A phenylalanine on one strand of the target gathers side chains from all three CDRs of the starting nanobody. The target is a DUF2490 domain-containing protein from a Saprospiraceae bacterium, and the rest of the site mixes charged, polar and hydrophobic residues on strands and loops.

Target sequence: MNRMNKMRIYKVLILLLFLQPIFTHAQQSEMGNWLMYFGTNKINENFSIHTEIQYRNHTLIPNNVEQLLLRVGLNYHFSNKAFTTAGYAYIPSYVFESKQKNPEVTEHRVWQQFILTNKIGRVKFEHRYRLEQRWVNQSYKNRFRYRLMFFVPFNKNRIEKGTLFLGLYDEIFINDNKVFFDRNRLYVALGYQFHKAASVQIGTLNQRVNDFDKWYLQAALVFNTDWRNKTKE

Starting nanobody: QVQLQESGGGLVQPGGSLRLSCAASGSIASYHYVGWYRQAPGKQREPVAISTLNGRTNYAEPVKGRFTISRDNAQNKVYLQMNSLKPEDTAVYYCWLLNLSYSFDSWGQGTQVTVSS

Folding the sequences together gives this model.
Amino acid sequence: MNRMNKMRIYKVLILLLFLQPIFTHAQQSEMGNWLMYFGTNKINENFSIHTEIQYRNHTLIPNNVEQLLLRVGLNYHFSNKAFTTAGYAYIPSYVFESKQKNPEVTEHRVWQQFILTNKIGRVKFEHRYRLEQRWVNQSYKNRFRYRLMFFVPFNKNRIEKGTLFLGLYDEIFINDNKVFFDRNRLYVALGYQFHKAASVQIGTLNQRVNDFDKWYLQAALVFNTDWRNKTKE
Amino acid sequence: QVQLQESGGGLVQPGGSLRLSCAASGSIASYHYVGWYRQAPGKQREPVAISTLNGRTNYAEPVKGRFTISRDNAQNKVYLQMNSLKPEDTAVYYCWLLNLSYSFDSWGQGTQVTVSS
């Protein structure tokens, strides 16, 4: 079996294994929707600003708000492969069919993270470790999370303008209270880098707590200002 | 957090009926799942009946056709109608809520259901 056919077979088999639960649940009428924006704005060689907006809906049609997430952070880059972040988030949550009433729960969050990226062949891996201090209405909570994300370009050897790619991650959430394991997220999306600094991803997220899960259609717009030094026009 | 108080348990003969009620101290409208679990002596706690926000229901196989879950978001109550009760339904029944977005599950104190001839 030649090397190229072997790699294609493995990629297809891996995707099929992870996509089966998504296809099984996508026919259910309870699917939600997340519309998301992620921005990274480079200040200088070592610092950049993270900005993030998520509009999360209970239902597939984005007219039944579940949560709004506003997140900002300051990144310190140890290298082009490693950085740490400290930041703040504001997260109001709404009841099902609230029709724009006041939020049921408001969370204020301070968060810190470490991100390490590696590459094997054309596949980019991202490790994300995050610690959160959460004020959920009147309750203070701590949470740790770890995400392993893969970016698999299809039509080029790396993610650059014109690259079509697979985005895939698994994320584990761990609490400091009565329940050690909080939740799991599994994400699969198709992405397109339409500009050196910008991409779009469309896919699905499964969020699981204990034996229960919910599926979300996700659309993300991502801006990365690291291209400023390379796109000097 | 939301506190849960069950009522309606008791002793009943086989073939009888009971209606369990669960009163919540706050809004249940944001909870993705509401339901009932039970724990028989010497066994692990198991799901009995679960309702989603959209009103879809799921029942454990031994209780299908006999038990009916309902929720009243306006009154912040969850109900379990139990018909055609059998001795194997004897257990402590717990009310349960889950919000996937920001909280863990919440549990009631439990109510004893005993089915005995």

All structures here are computed, and effects on binding are judged from a model's score for the interface, without measurement. Numbering runs sequentially along each chain and follows no antibody scheme.

That phenylalanine is the target's Phe212, contacted by the binder's Tyr33, Ile50, Trp96 and Leu98. Each variant changes the running best and is compared with it.

## Variant 1

Ala29Ser + Asp105Asn leaves predicted binding essentially unchanged, so the starting design remains the running best. In CDR1, Ala29 packs against the target's Val95, whereas serine only grazes Phe96. CDR3 position 105 just brushes the target's Asn210 as either aspartate or asparagine. Both positions seem peripheral in this pose.

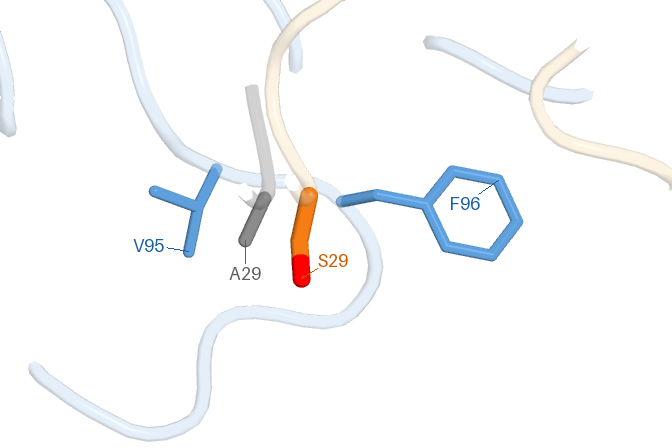
Ala29Ser near the target's Val95 and Phe96, with the old side chain gray, the new one orange and target residues blue. Here and below, any dashes link polar atoms that lie close in one sampled model; a bond that most other predictions lack is treated as absent in the text.

## Variant 2

Tyr33Asn + Thr52Asn + Ser101Tyr scores far below the running best and cannot be docked with confidence. Tyr33 in CDR1 had lain against the target's Phe212, Thr52 in CDR2 had hydrogen-bonded to Glu30, and Ser101 in CDR3 to Glu66. Losing a ring at 33 or crowding one into 101 could each do harm, but the changes cannot be separated.

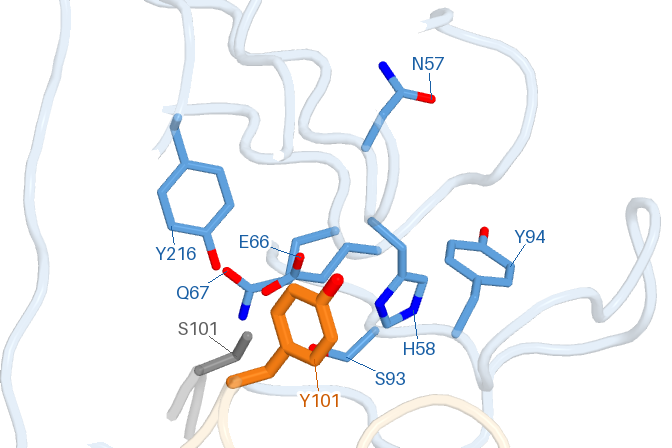
Ser101Tyr laid onto the earlier design's pose, near the target's His58, Glu66, Gln67 and Tyr216.

## Variant 3

Tyr33Phe + Phe104Leu is level with the running best by the score and is not kept. Phe33 still packs on the target's Phe212 but loses the hydrogen bond to the Asp213 backbone, suggesting that the hydroxyl is dispensable. In CDR3, Leu104 reaches the target's Val136 and Lys141, where phenylalanine had no stable contact. Small gains and losses may cancel.

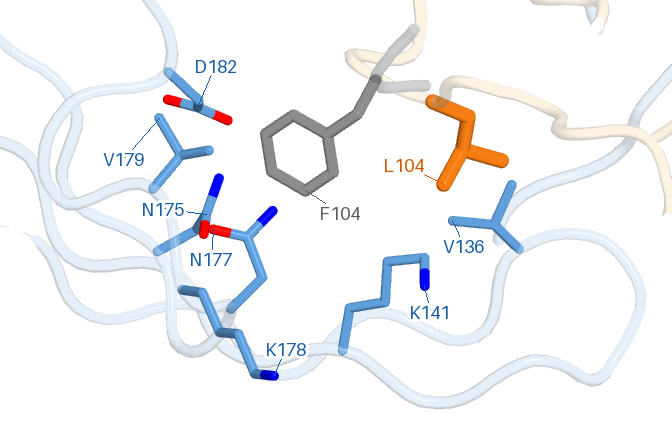
Phe104Leu near the target's Val136 and Lys141.

## Variant 4

With Ser101Arg + Tyr102Ile, predicted binding is greatly reduced and no reliable pose emerges. These CDR3 neighbours had supplied a hydrogen bond from Ser101 to the target's Glu66 and packing from Tyr102 on Ser93 and Val105. Arginine could in principle pair with Glu66, but may be too long for the space. The branched isoleucine may also fit poorly.

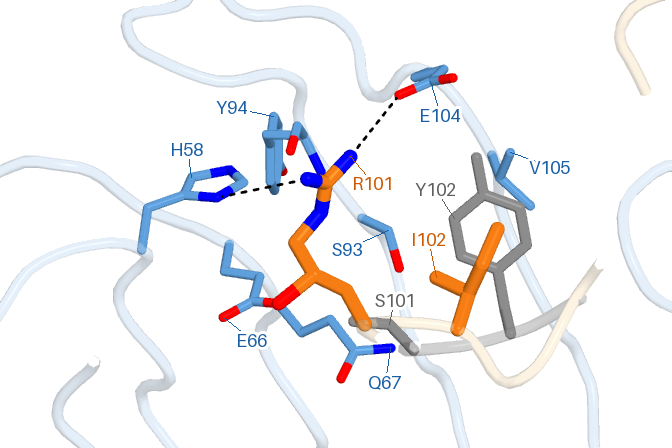
Ser101Arg + Tyr102Ile near the target's Glu66, Gln67, Ser93 and Val105.

## Variant 5

His32Glu + Tyr102Leu scores far above the starting design and becomes the running best. In CDR1, His32 had hydrogen-bonded to the target's Glu66. In a shifted pose, Glu32 instead forms a salt bridge with the target's Lys214 and a hydrogen bond to its Ser29. The smaller Leu102 keeps the hydrophobic contact with the target's Val105 and lets go of Ser93.

The new charge pair is an appealing explanation, although leucine may be what lets the binder resettle. Neither change is tested alone.

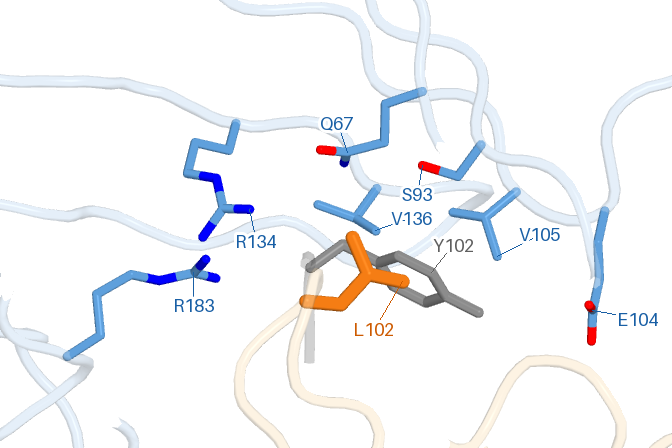
Tyr102Leu near the target's Ser93, Glu104 and Val105.

## Variant 6

Ser27Val + Ala29Leu + Ser101Tyr is far inferior by the score, with no dependable pose. In the running best, Ser27 of CDR1 hardly meets the target, while Ala29 packs on Val95 and shares a backbone hydrogen bond with Phe96. Ser101 bonds to the target's Glu66 and, through its backbone, to Arg183. Added bulk at 29 or 101 could disrupt these close approaches.

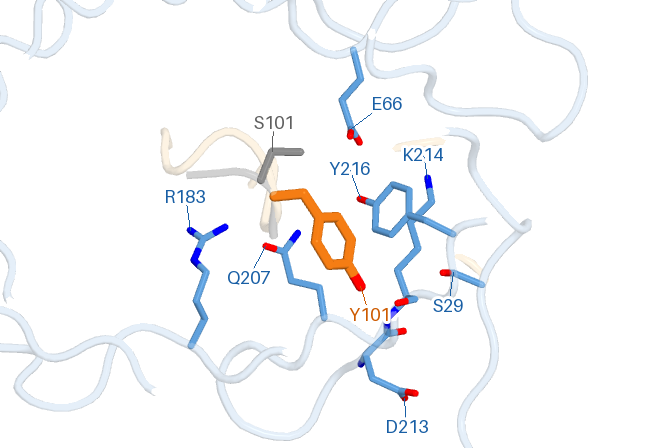
Ser101Tyr near the target's Glu66, Arg183, Lys214 and Tyr216.

## Variant 7

Leu53Ser + Arg56Gly sharply reduces predicted binding, and the model cannot place the binder reliably. Both changes shorten CDR2 side chains that touch target loops: Leu53 had packed on Phe96, and Arg56 had rested on Gln28 and bonded to its backbone. Serine offers an aromatic ring little hydrophobic surface, and glycine has no side chain, so CDR2 probably loses much of its hold.

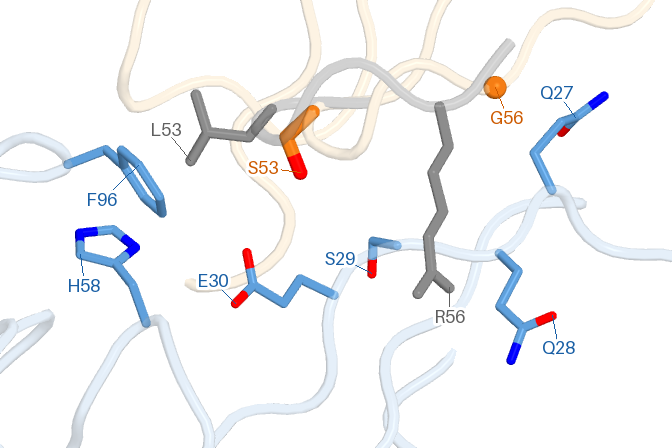
Leu53Ser + Arg56Gly near the target's Gln28, Glu30 and Phe96.

## Variant 8

Leu100Ile + Ser103Arg improves predicted binding, and both CDR3 changes are carried forward. Leu100 had packed on the target's Gln207, Asp213 and Lys214. Isoleucine keeps these, adds Val209 and Phe212, and makes a backbone hydrogen bond to Arg183, so its shape appears to suit this patch. Ser103 had bonded to the target's Asp182. Arginine bonds to the backbone of Phe181 and Asp182 and lies against Val209.

The pair comes out ahead even though the binder's Glu32 now sits near the like-charged Glu66 of the target.

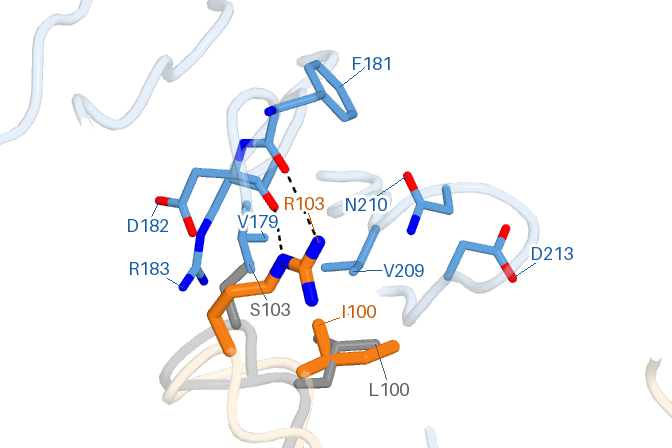
Leu100Ile + Ser103Arg near the target's Phe181, Asp182, Arg183 and Val209.

## Variant 9

Ser101Lys + Leu102Tyr falls far below the running best in score. Lys101 trades serine's hydrogen bonds to the target's Glu66 and Tyr216 for a salt bridge with Glu66. The restored Tyr102 adds a hydrogen bond to the target's Ser93 and packing on Val136.

These contacts look favorable and do not explain the drop. The pose shifts, however, and the binder's Glu32 stops packing on the target's Lys214, so the larger side chains may gain locally at a cost to the overall fit.

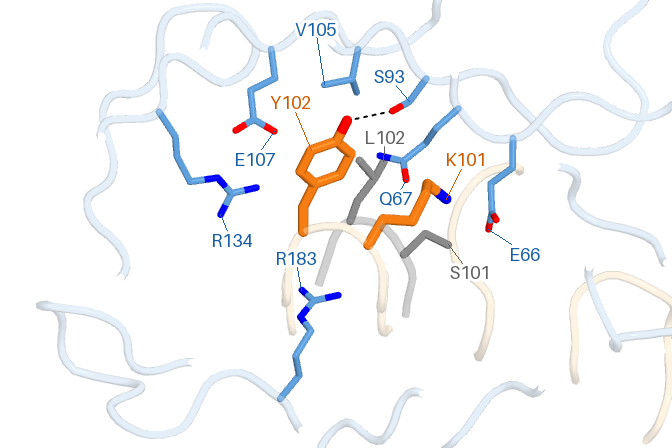
Ser101Lys + Leu102Tyr near the target's Glu66, Gln67, Ser93 and Val105.

## Variant 10

Predicted binding is much reduced by Leu98Arg + Ile100Lys, and the pose becomes uncertain. Both original CDR3 residues pack on the target's Val209 and Phe212. Their replacements would put positive charges on this hydrophobic surface, close to the target's Lys214. Burying those charges is probably costly.

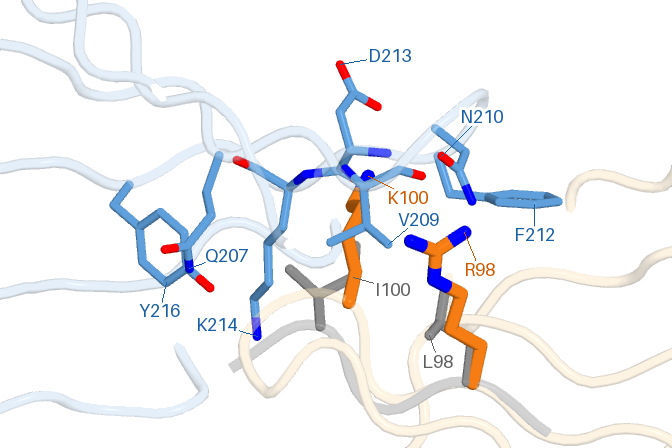
Leu98Arg + Ile100Lys laid onto the earlier design's pose, near the target's Val209, Phe212 and Lys214.

## Variant 11

Ile100His + Ser101Tyr + Leu102Trp scores well below the running best and yields no trustworthy pose. Consecutive rings replace a compact stretch of CDR3 that had touched the target's Val209 and Phe212, bonded to Glu66 and packed on Val105. Crowding is a likely cause. Tyr101 has now appeared repeatedly in variants that score poorly, though always alongside other changes.

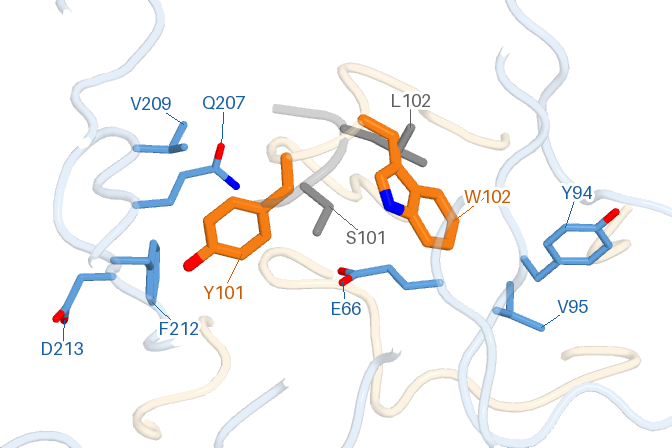
Ser101Tyr + Leu102Trp near the target's Glu66, Tyr94, Val95 and Phe212.

## Variant 12

By the score, Ser30Gly + Ile50Asp + Ile100Lys is greatly inferior, and its placement is unresolved. Ser30 in CDR1 had hydrogen-bonded to the backbone of the target's Phe96. Ile50 in CDR2 and Ile100 in CDR3 had both packed on Phe212. As in variant 10, charged groups replace hydrophobic ones around that ring, which plausibly undoes the cluster.

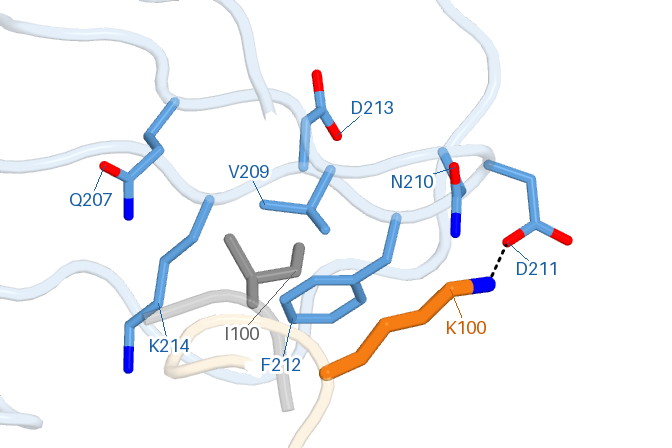
Ile100Lys near the target's Val209, Phe212, Asp213 and Lys214.

## Variant 13

Ser30Phe + Arg103Ser + Phe104Glu is superior by the score and takes over as the running best. Phe30 gives up serine's hydrogen bond and spreads across the target's Ser93, Tyr94, Val95, Glu104 and Val105. The binder's new Glu104 exchanges phenylalanine's packing on Val105 for a salt bridge with the target's Lys141. Either the broad packing or the charge pair could account for the gain.

Back at serine, position 103 bonds to the target's Asp182 and still touches Val209, so arginine does not seem essential there.

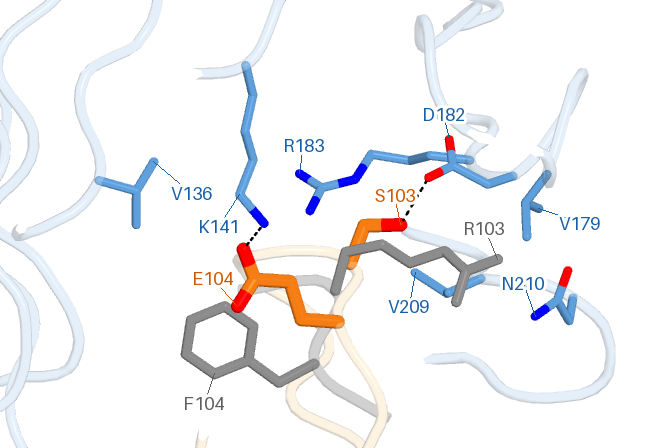
Arg103Ser + Phe104Glu near the target's Lys141, Asp182 and Val209.

## Variant 14

Phe30Ile + Ser101Gly scores below the running best and is dropped. Ile30 touches the same target residues as phenylalanine, though perhaps less fully. Gly101 keeps the backbone bond to the target's Arg183 but loses the hydrogen bond to Glu66 and the contact with Gln67. The missing hydroxyl is the more visible loss, but the change at 30 may contribute.

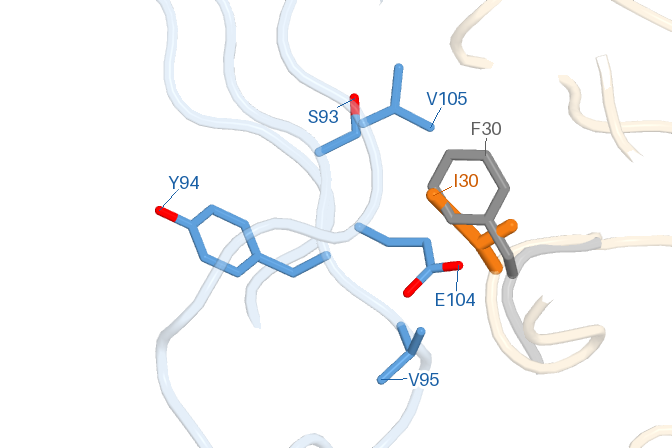
Phe30Ile near the target's Ser93, Tyr94, Val95, Glu104 and Val105.

## The overall best

Variant 13 is the best design, scoring far above the start with a confidently predicted interface. Relative to the start it carries Ser30Phe + His32Glu + Leu100Ile + Tyr102Leu + Phe104Glu.

Final nanobody: QVQLQESGGGLVQPGGSLRLSCAASGSIAFYEYVGWYRQAPGKQREPVAISTLNGRTNYAEPVKGRFTISRDNAQNKVYLQMNSLKPEDTAVYYCWLLNISLSEDSWGQGTQVTVSS

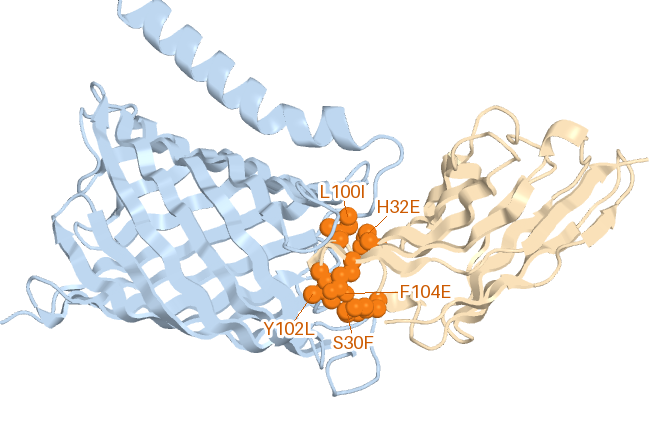
The whole final complex, with the target pale blue, the binder pale orange and side chains that differ from the start as orange spheres.

## What the target wants

The predictions favor a hydrophobic cluster around the target's Phe212, built from the binder's Tyr33, Ile50, Trp96, Leu98 and Ile100, with phenylalanine apparently tolerated at 33. On the Ser93 to Phe96 stretch and nearby Val105, they favor phenylalanine at binder position 30 and leucine at 53 and 102. Glutamates at 32 and 104 pair with the target's Lys214 and Lys141. Position 101 appears to need serine, small yet able to bond to Glu66, since every variant that replaces it scores lower.

The predictions disfavor charges at binder positions 50, 98 and 100, bulky side chains at 101, and stripping back 53 and 56 together. A new salt bridge alone does not ensure a better score. Because the changes always come in groups, each of these single-position preferences remains an inference.